Scientist: The target is an MmpS family membrane protein from Mycobacteriaceae, possibly just one domain of it, and the binder is a nanobody.

Target sequence: MAAVGLVVISSGGDDDRYDSHRTVVTYSVTGAAESVELVYQSADGEVHVQTVPLPWGETVTLEGEDAYFEVSAQTTDGSDQELACRVITYGTTLVEDRTVGGSVSCDGRVNGQ

Starting nanobody: QVQLAETGGGLVQPGGARTLSCAASESIRRFFDMGWYRQAPGKPRELVAEITRSGDTMYGDSLKGRFTISRDNAANTVNLQMNNLAPEDTALYYCNAWAEPDNGAPFYWGQGTQVTVSS

Predicted complex (target, then binder):
Amino acid sequence: MAAVGLVVISSGGDDDRYDSHRTVVTYSVTGAAESVELVYQSADGEVHVQTVPLPWGETVTLEGEDAYFEVSAQTTDGSDQELACRVITYGTTLVEDRTVGGSVSCDGRVNGQ
Amino acid sequence: QVQLAETGGGLVQPGGARTLSCAASESIRRFFDMGWYRQAPGKPRELVAEITRSGDTMYGDSLKGRFTISRDNAANTVNLQMNNLAPEDTALYYCNAWAEPDNGAPFYWGQGTQVTVSS
């Protein structure tokens, strides 16, 4: 039987902190453009790159006490149309931004409330 | 579950005005961002206006100044005042709300109300 300290099995360089903390966030992009090219991050830092029609939204579950989130979007034709992004969790807006330059970005970290 | 109901559509003469109203079900939290979209036959759906729960607004191209979106949090409604209507404004107008999803989708849509501007 492995000793109690040995059973922590933490030799992989990973931290044994409470990684079971989960936060559901919703990304939203709206605007006058018909479609946008967007990039967003999901769990484990996976990055998604796609062209989507507006309005667009996606719900992701992030893990960790202070997980990073990001969504960015830009028009597909280089126009300066107005765009807005939002990141919301549990009814609370974590970040929002609005631009009239054809691109918008919302990023930050969840504070694990 | 959020449910949205649009009212106020109908036939209107060019140059006329109309107010559309979108009522949300009583289960809605008042923190929703809401908006109006429209779709004419054979065309993609496009933004008409949106309003955040903090009151910030955004309008579709060339609609600013003729259309005004407003929010009544006590009534759980969002209203769209449309002035100086033209045949190009003929479309099915949809209300939407953006909120935490109950079923995985971040947007809730109404069934739409038709506005027809006679030529």

Where does it sit?

Colleague: Mainly across strands carrying the target's Thr26 to Thr30, Trp56 to Thr59, and Arg86 and Ile88, plus nearby loops. Numbering runs sequentially along each chain, with no antibody scheme. All structures and binding effects here are predictions from a model, not laboratory measurements.

Scientist: Start with D56R/N96M. The binder's Asp56, in CDR2, lies near the target's like-charged Glu96, and its Asn96, in CDR3, grazes the target's Pro55. Does this help or hurt?

Colleague: It's predicted to help, and becomes the template, the design we build on. Arg56 forms a salt bridge with Glu96, though it sits near the target's Arg98. Met96 makes no steady contact, and the binder's Trp98 loses a hydrogen bond to the target's Ser28. Relieving repulsion may contribute, but neither replacement is tested alone.

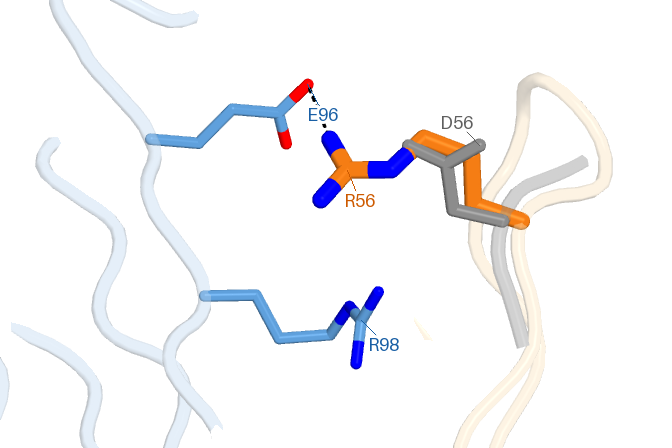
D56R near target Glu96 and Arg98, with the old side chain gray, the new one orange and target residues blue. Here and below, any dashes link polar atoms that lie close in one sampled model; the description keeps to bonds found in a majority of the models.

Scientist: The binder's Trp98 rests on the target's Thr26, Ser28, Arg86 and Ile88. Is the W98F mutant a stronger binder?

Colleague: Yes, stronger in the prediction, and it's the new template. Phenylalanine keeps all four partners, so the smaller ring may simply fit better. The binder's Arg56 loses its salt bridge, which suggests that bridge is dispensable.

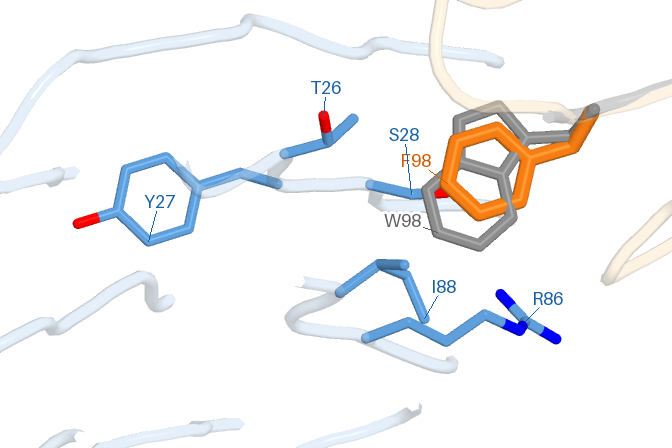
W98F among target Thr26, Ser28, Arg86 and Ile88.

Scientist: The binder's Met58, in CDR2, lies against the target's Thr30, Gly31, Glu82 and Ala84. I'm curious whether M58I holds the target more firmly than the template does.

Colleague: No, less firmly, the model says. Ile58 keeps Glu82 and Ala84 and picks up the target's Arg98, but leaves Thr30 and Gly31. In this setting, the shorter, branched chain seems to cover the patch less well.

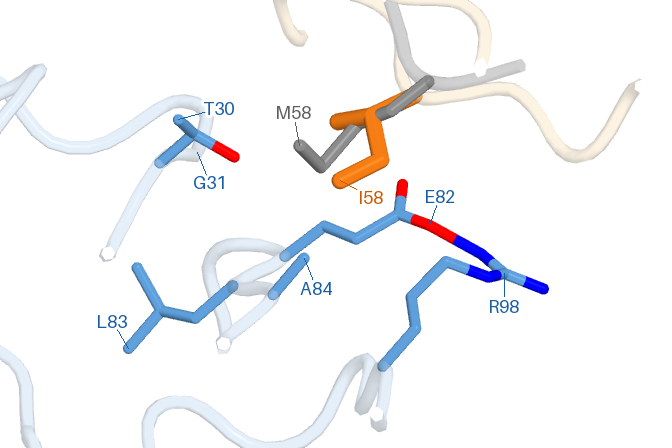
M58I with target Thr30, Gly31, Glu82, Ala84 and Arg98.

Scientist: In CDR1, the binder's Asp33 forms a salt bridge with the target's Arg86. If we make D33I, do we lose affinity?

Colleague: Yes, predicted affinity falls. Isoleucine still leans on Arg86 but cannot pair with its charge, the likely cost.

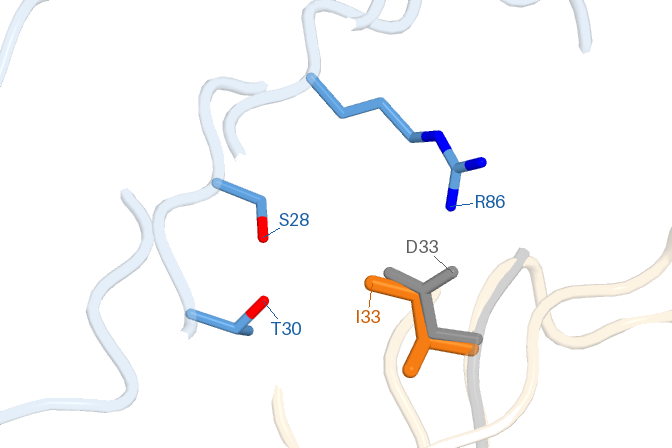
D33I beside target Arg86.

Scientist: The binder's Phe32, in CDR1, covers the target's Ile88 and Gly91, while its Tyr59, in CDR2, brushes the target's Ala32 and Glu82. Should I worry that F32T/Y59F might wreck binding?

Colleague: Yes, binding is predicted to worsen. Thr32 reaches only Ile88, and Phe59 just skims Ala32. The binder's Arg56 regains its salt bridge without rescuing the mutant. Losing the ring at 32 may matter, though it isn't isolated.

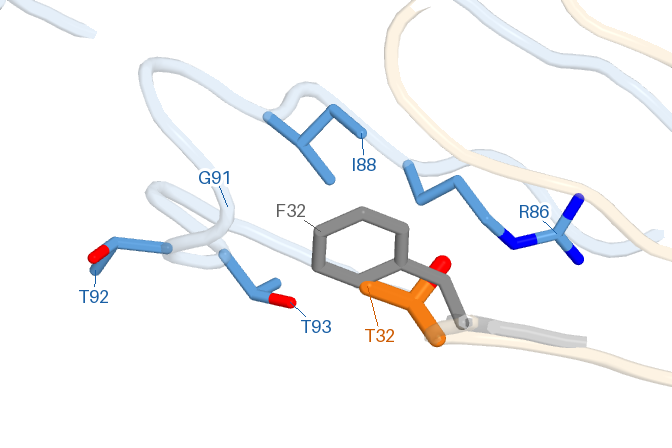
F32T near target Ile88 and Gly91.

Scientist: F32Y/R56D changes that same ring and the binder's Arg56, which sits near the target's Arg98. Up, down or flat?

Colleague: Flat, as computed, so the template stays. Tyr32 keeps both partners and hydrogen-bonds to the target's Gly91 backbone. Asp56 hardly meets Arg98, and the binder's Glu100 stops resting on the target's Tyr90. Either both replacements are mild or they cancel.

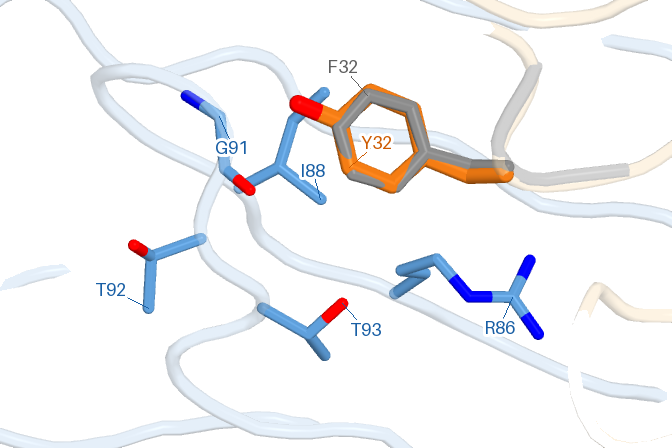
F32Y near target Ile88 and Gly91.

Scientist: F32K/P101A replaces the ring over Ile88 and Gly91, plus the binder's Pro101, in CDR3, which grazes the target's Thr26 and Thr59. Help or hurt?

Colleague: It hurts predicted binding badly. Lys32 keeps both partners and bonds to the Gly91 backbone, and Ala101's backbone bonds to Thr59, while the binder's Phe98 leaves the target's Arg86. Those contacts hardly explain such a drop. Perhaps lysine suits hydrophobic Ile88 poorly, or proline braces the loop.

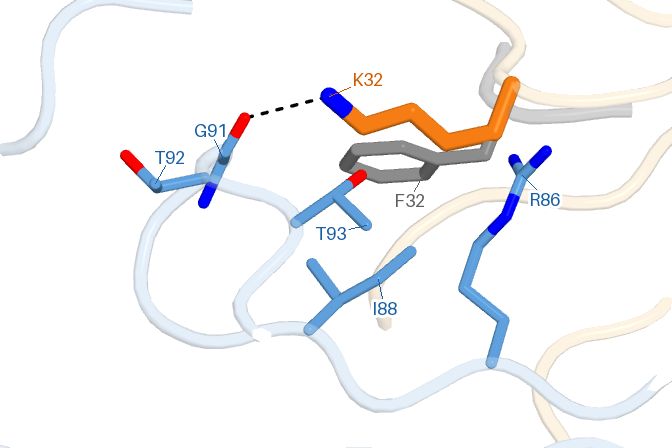
F32K near target Ile88 and Gly91.

Scientist: F32V/Y59W/E100Q/F107L revisits the binder's Phe32 and Tyr59 and adds two CDR3 positions. Glu100 touches the target's Ile88 and Tyr90 and hydrogen-bonds to the backbone of Tyr90 and Gly91. Phe107 lies on the target's Pro55, Trp56 and Gly57. Is this a stronger binder?

Colleague: No, it's predicted to be far weaker. Val32 keeps only Ile88, Leu107 only Pro55, and Trp59 skims Glu82. Gln100 trades the Gly91 bond for one to the target's Val24 backbone. The binder's Phe98 also slips off Thr26 and Arg86, so the damage is probably shared.

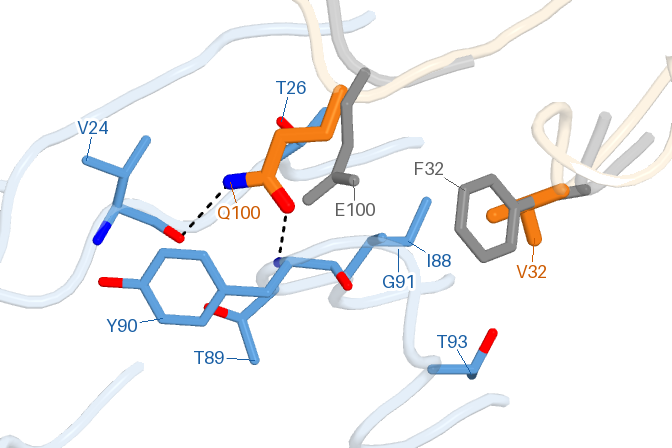
E100Q and F32V with target Val24, Ile88, Tyr90 and Gly91.

Scientist: The binder's Glu50, in CDR2, hydrogen-bonds to the target's Thr30, and Phe107 lies on that Pro55 to Gly57 stretch. Does E50Y/F107Y leave the target more firmly bound?

Colleague: No, less firmly in the model. Tyr50 preserves the bond, and Tyr107 adds one to the target's Ser28 but leaves Gly57. The binder's Leu47 and Met58 lose the target's Gly31 and Thr30 respectively. The added bulk may disturb neighboring packing.

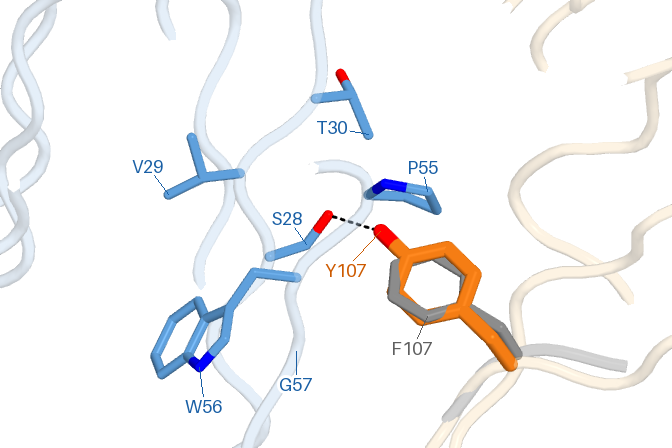
F107Y with target Ser28, Pro55, Trp56 and Gly57.

Scientist: R56K/Y59F/E100D/F107T alters the binder's Arg56 near the target's Arg98, its lightly engaged Tyr59, and its Glu100 and Phe107, which hold the Tyr90 loop and Pro55 stretch. Do we lose affinity?

Colleague: Yes, predicted affinity falls steeply. The model finds no reliable placement, so there are no new contacts to read. Aspartate might be too short for the backbone bonds, and threonine too small to replace a ring.

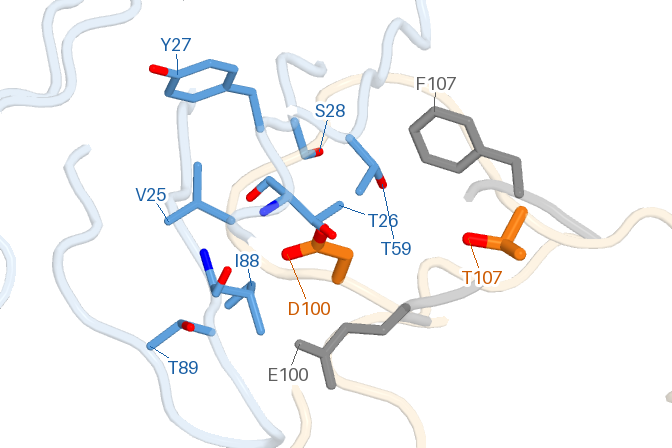
E100D and F107T laid onto the template's pose, near target Thr26, Ser28 and Ile88.

Scientist: D33W/Y59I/F98K/P106G changes the binder's Asp33, paired with Arg86, along with Tyr59, Phe98 over Thr26, Ser28, Arg86 and Ile88, and CDR3's Pro106, which rests on the target's Thr26 and Gly57. Should I be worried?

Colleague: Yes, binding is expected to worsen greatly, and the docking is uncertain. Removing an acid while putting lysine beside the target's Arg86 would plausibly turn attraction into repulsion.

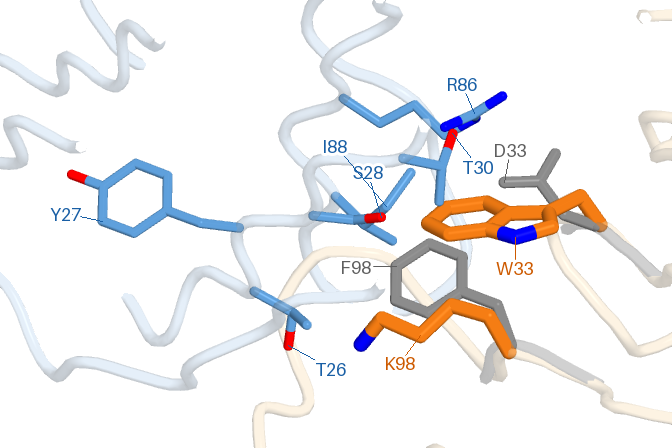
F98K and D33W laid onto the template's pose, near target Ser28, Arg86 and Ile88.

Scientist: The binder's Thr52, in CDR2, just reaches the target's Arg86, while its Pro101, Pro106 and Phe107 line the target from Pro55 to Thr59. Up, down or flat for T52E/P101L/P106S/F107D?

Colleague: Far down in the prediction, with no trustworthy pose. Losing two prolines may loosen CDR3, and aspartate seems ill suited to the uncharged surface that Phe107 covers.

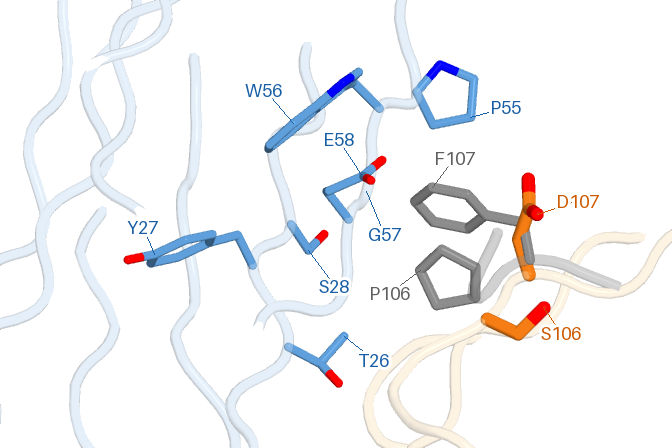
F107D and P106S laid onto the template's pose, near target Pro55, Trp56 and Gly57.

Scientist: D33N/F107Y changes the binder's partner for Arg86 and its ring on Pro55 to Gly57. Help or hurt?

Colleague: The model says it hurts a great deal. Neutral Asn33 only skims the target's Thr30 and Arg86. Tyr107 bonds to the target's Ser28 and Trp56 backbone but again leaves Gly57. Those bonds apparently cannot offset the losses, the salt bridge among them.

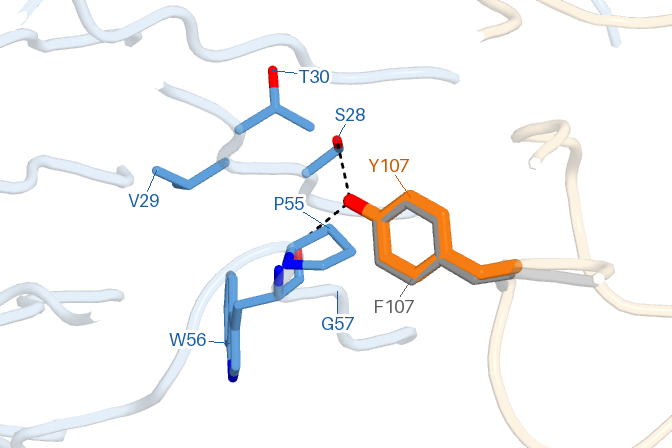
F107Y with target Ser28, Pro55, Trp56 and Gly57.

Scientist: The binder's Asp33 and Phe98 both touch the target's Arg86, and Phe98 also spans Thr26, Ser28 and Ile88. Is D33T/F98L stronger?

Colleague: No, much weaker, as modelled. Thr33 offers Arg86 a hydrogen bond without a countercharge, and Leu98 retains only Ser28. The binder's Glu50 and Phe107 lose some packing too. Weakening two neighbors together probably unsettles the center of the interface.

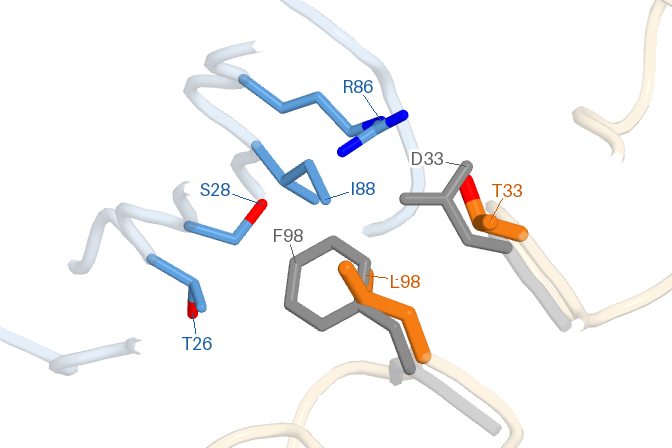
F98L and D33T with target Thr26, Ser28, Arg86 and Ile88.

Scientist: What about F107P alone, replacing the ring on the target's Pro55, Trp56 and Gly57? Is the hold firmer than the template's?

Colleague: No, the predicted hold is looser. Pro107 barely reaches Pro55 and Gly57. Despite gains elsewhere, the binder's Phe98 loses the target's Thr26, Arg86 and Ile88, suggesting that position 107 also helps seat the rest of CDR3.

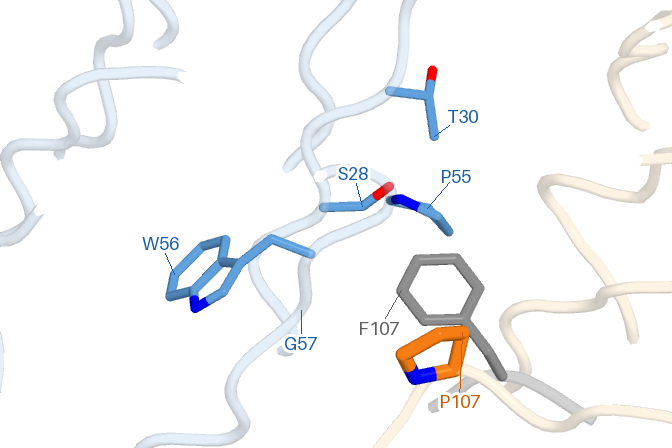
F107P near target Pro55, Trp56 and Gly57.

Scientist: F32G/D33L/F98L/F107I replaces the binder's Phe32, Asp33 and Phe98 around the target's Arg86 and Ile88, and its Phe107 on the Pro55 stretch. Do we lose affinity?

Colleague: Yes, computed affinity falls. Leu98 keeps all four partners this time, and Ile107 holds Pro55 and Trp56. But Gly32 scarcely touches Ile88, Leu33 cannot form the salt bridge, and the binder's Glu100 loses its Tyr90 bond. New CDR2 hydrogen bonds to the target's Thr93 and Glu96 may soften the loss.

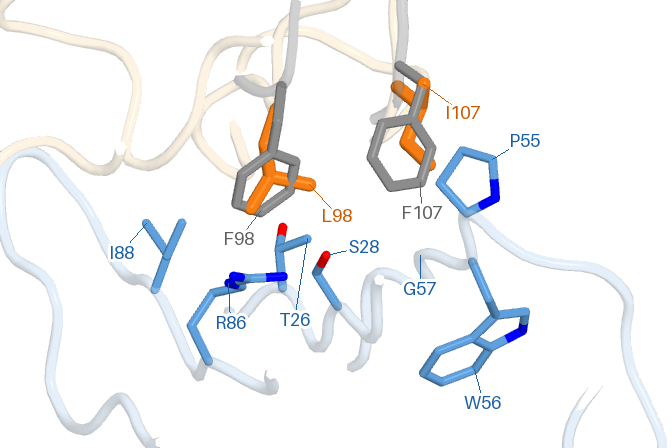
F98L and F107I with target Thr26, Ser28, Pro55, Trp56, Arg86 and Ile88.

Scientist: F32Y/T52D/M58I/F107I changes the binder's Phe32 on Ile88 and Gly91, Thr52 grazing Arg86, Met58 on the Thr30 and Glu82 patch, and Phe107 on the Pro55 stretch. Should I worry about binding?

Colleague: No, this is predicted to enhance it, and becomes the template. Asp52 gives the target's Arg86 a second salt bridge, despite lying near the target's Glu96. Tyr32 lies on Arg86 and Ile88 and bonds to the Gly91 backbone. Ile58 meets the target's Gly31, Glu82 and Arg98, and Ile107 holds Pro55 and Trp56. The extra bridge is a plausible cause, but isn't isolated. M58I was unfavorable alone, so its partners either outweigh it or change its fit.

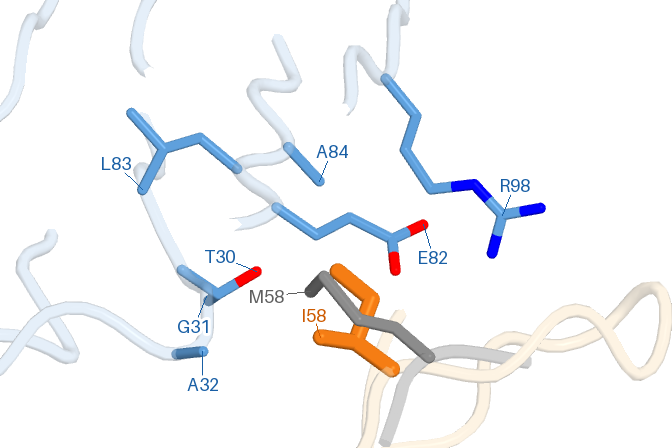
M58I with target Gly31, Glu82 and Arg98.

Scientist: Which design is best overall?

Colleague: That last one, predicted to bind far better than the start, with a confidently modelled interface. It carries F32Y/T52D/D56R/M58I/N96M/W98F/F107I.

Final sequence: QVQLAETGGGLVQPGGARTLSCAASESIRRFYDMGWYRQAPGKPRELVAEIDRSGRTIYGDSLKGRFTISRDNAANTVNLQMNNLAPEDTALYYCMAFAEPDNGAPIYWGQGTQVTVSS

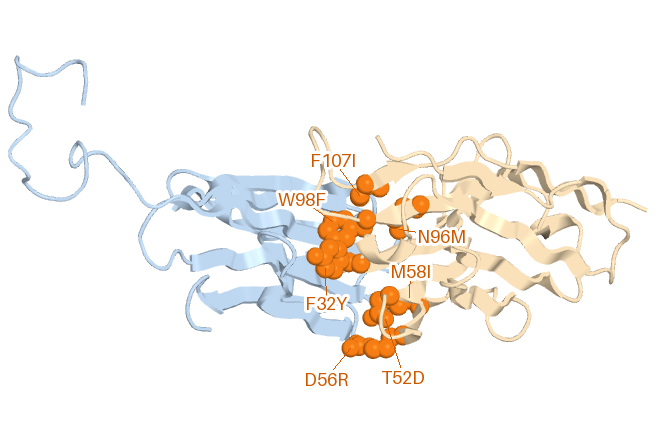
The final complex, with the target pale blue, the binder pale orange and side chains differing from the start as orange spheres.

Scientist: So what does this target want from a binder?

Colleague: The predictions favor acids around the target's Arg86: aspartate at binder position 33, and probably at 52. They favor phenylalanine at 98 over the target's Thr26, Ser28 and Ile88, an aromatic ring at 32 beside Ile88 and Gly91, and phenylalanine or isoleucine at 107 against Pro55 and Trp56. The best design also keeps Glu50 bonded to the target's Thr30, Glu100 bonded to its Tyr90 and Gly91 backbone, and both CDR3 prolines, though these were only changed in combinations.

The predictions argue against removing the charge at 33 or putting proline at 107 and, less directly, against small or charged side chains at 32, 98 and 107. Extra hydrogen bonds seldom appear to repay lost packing or a lost salt bridge to Arg86.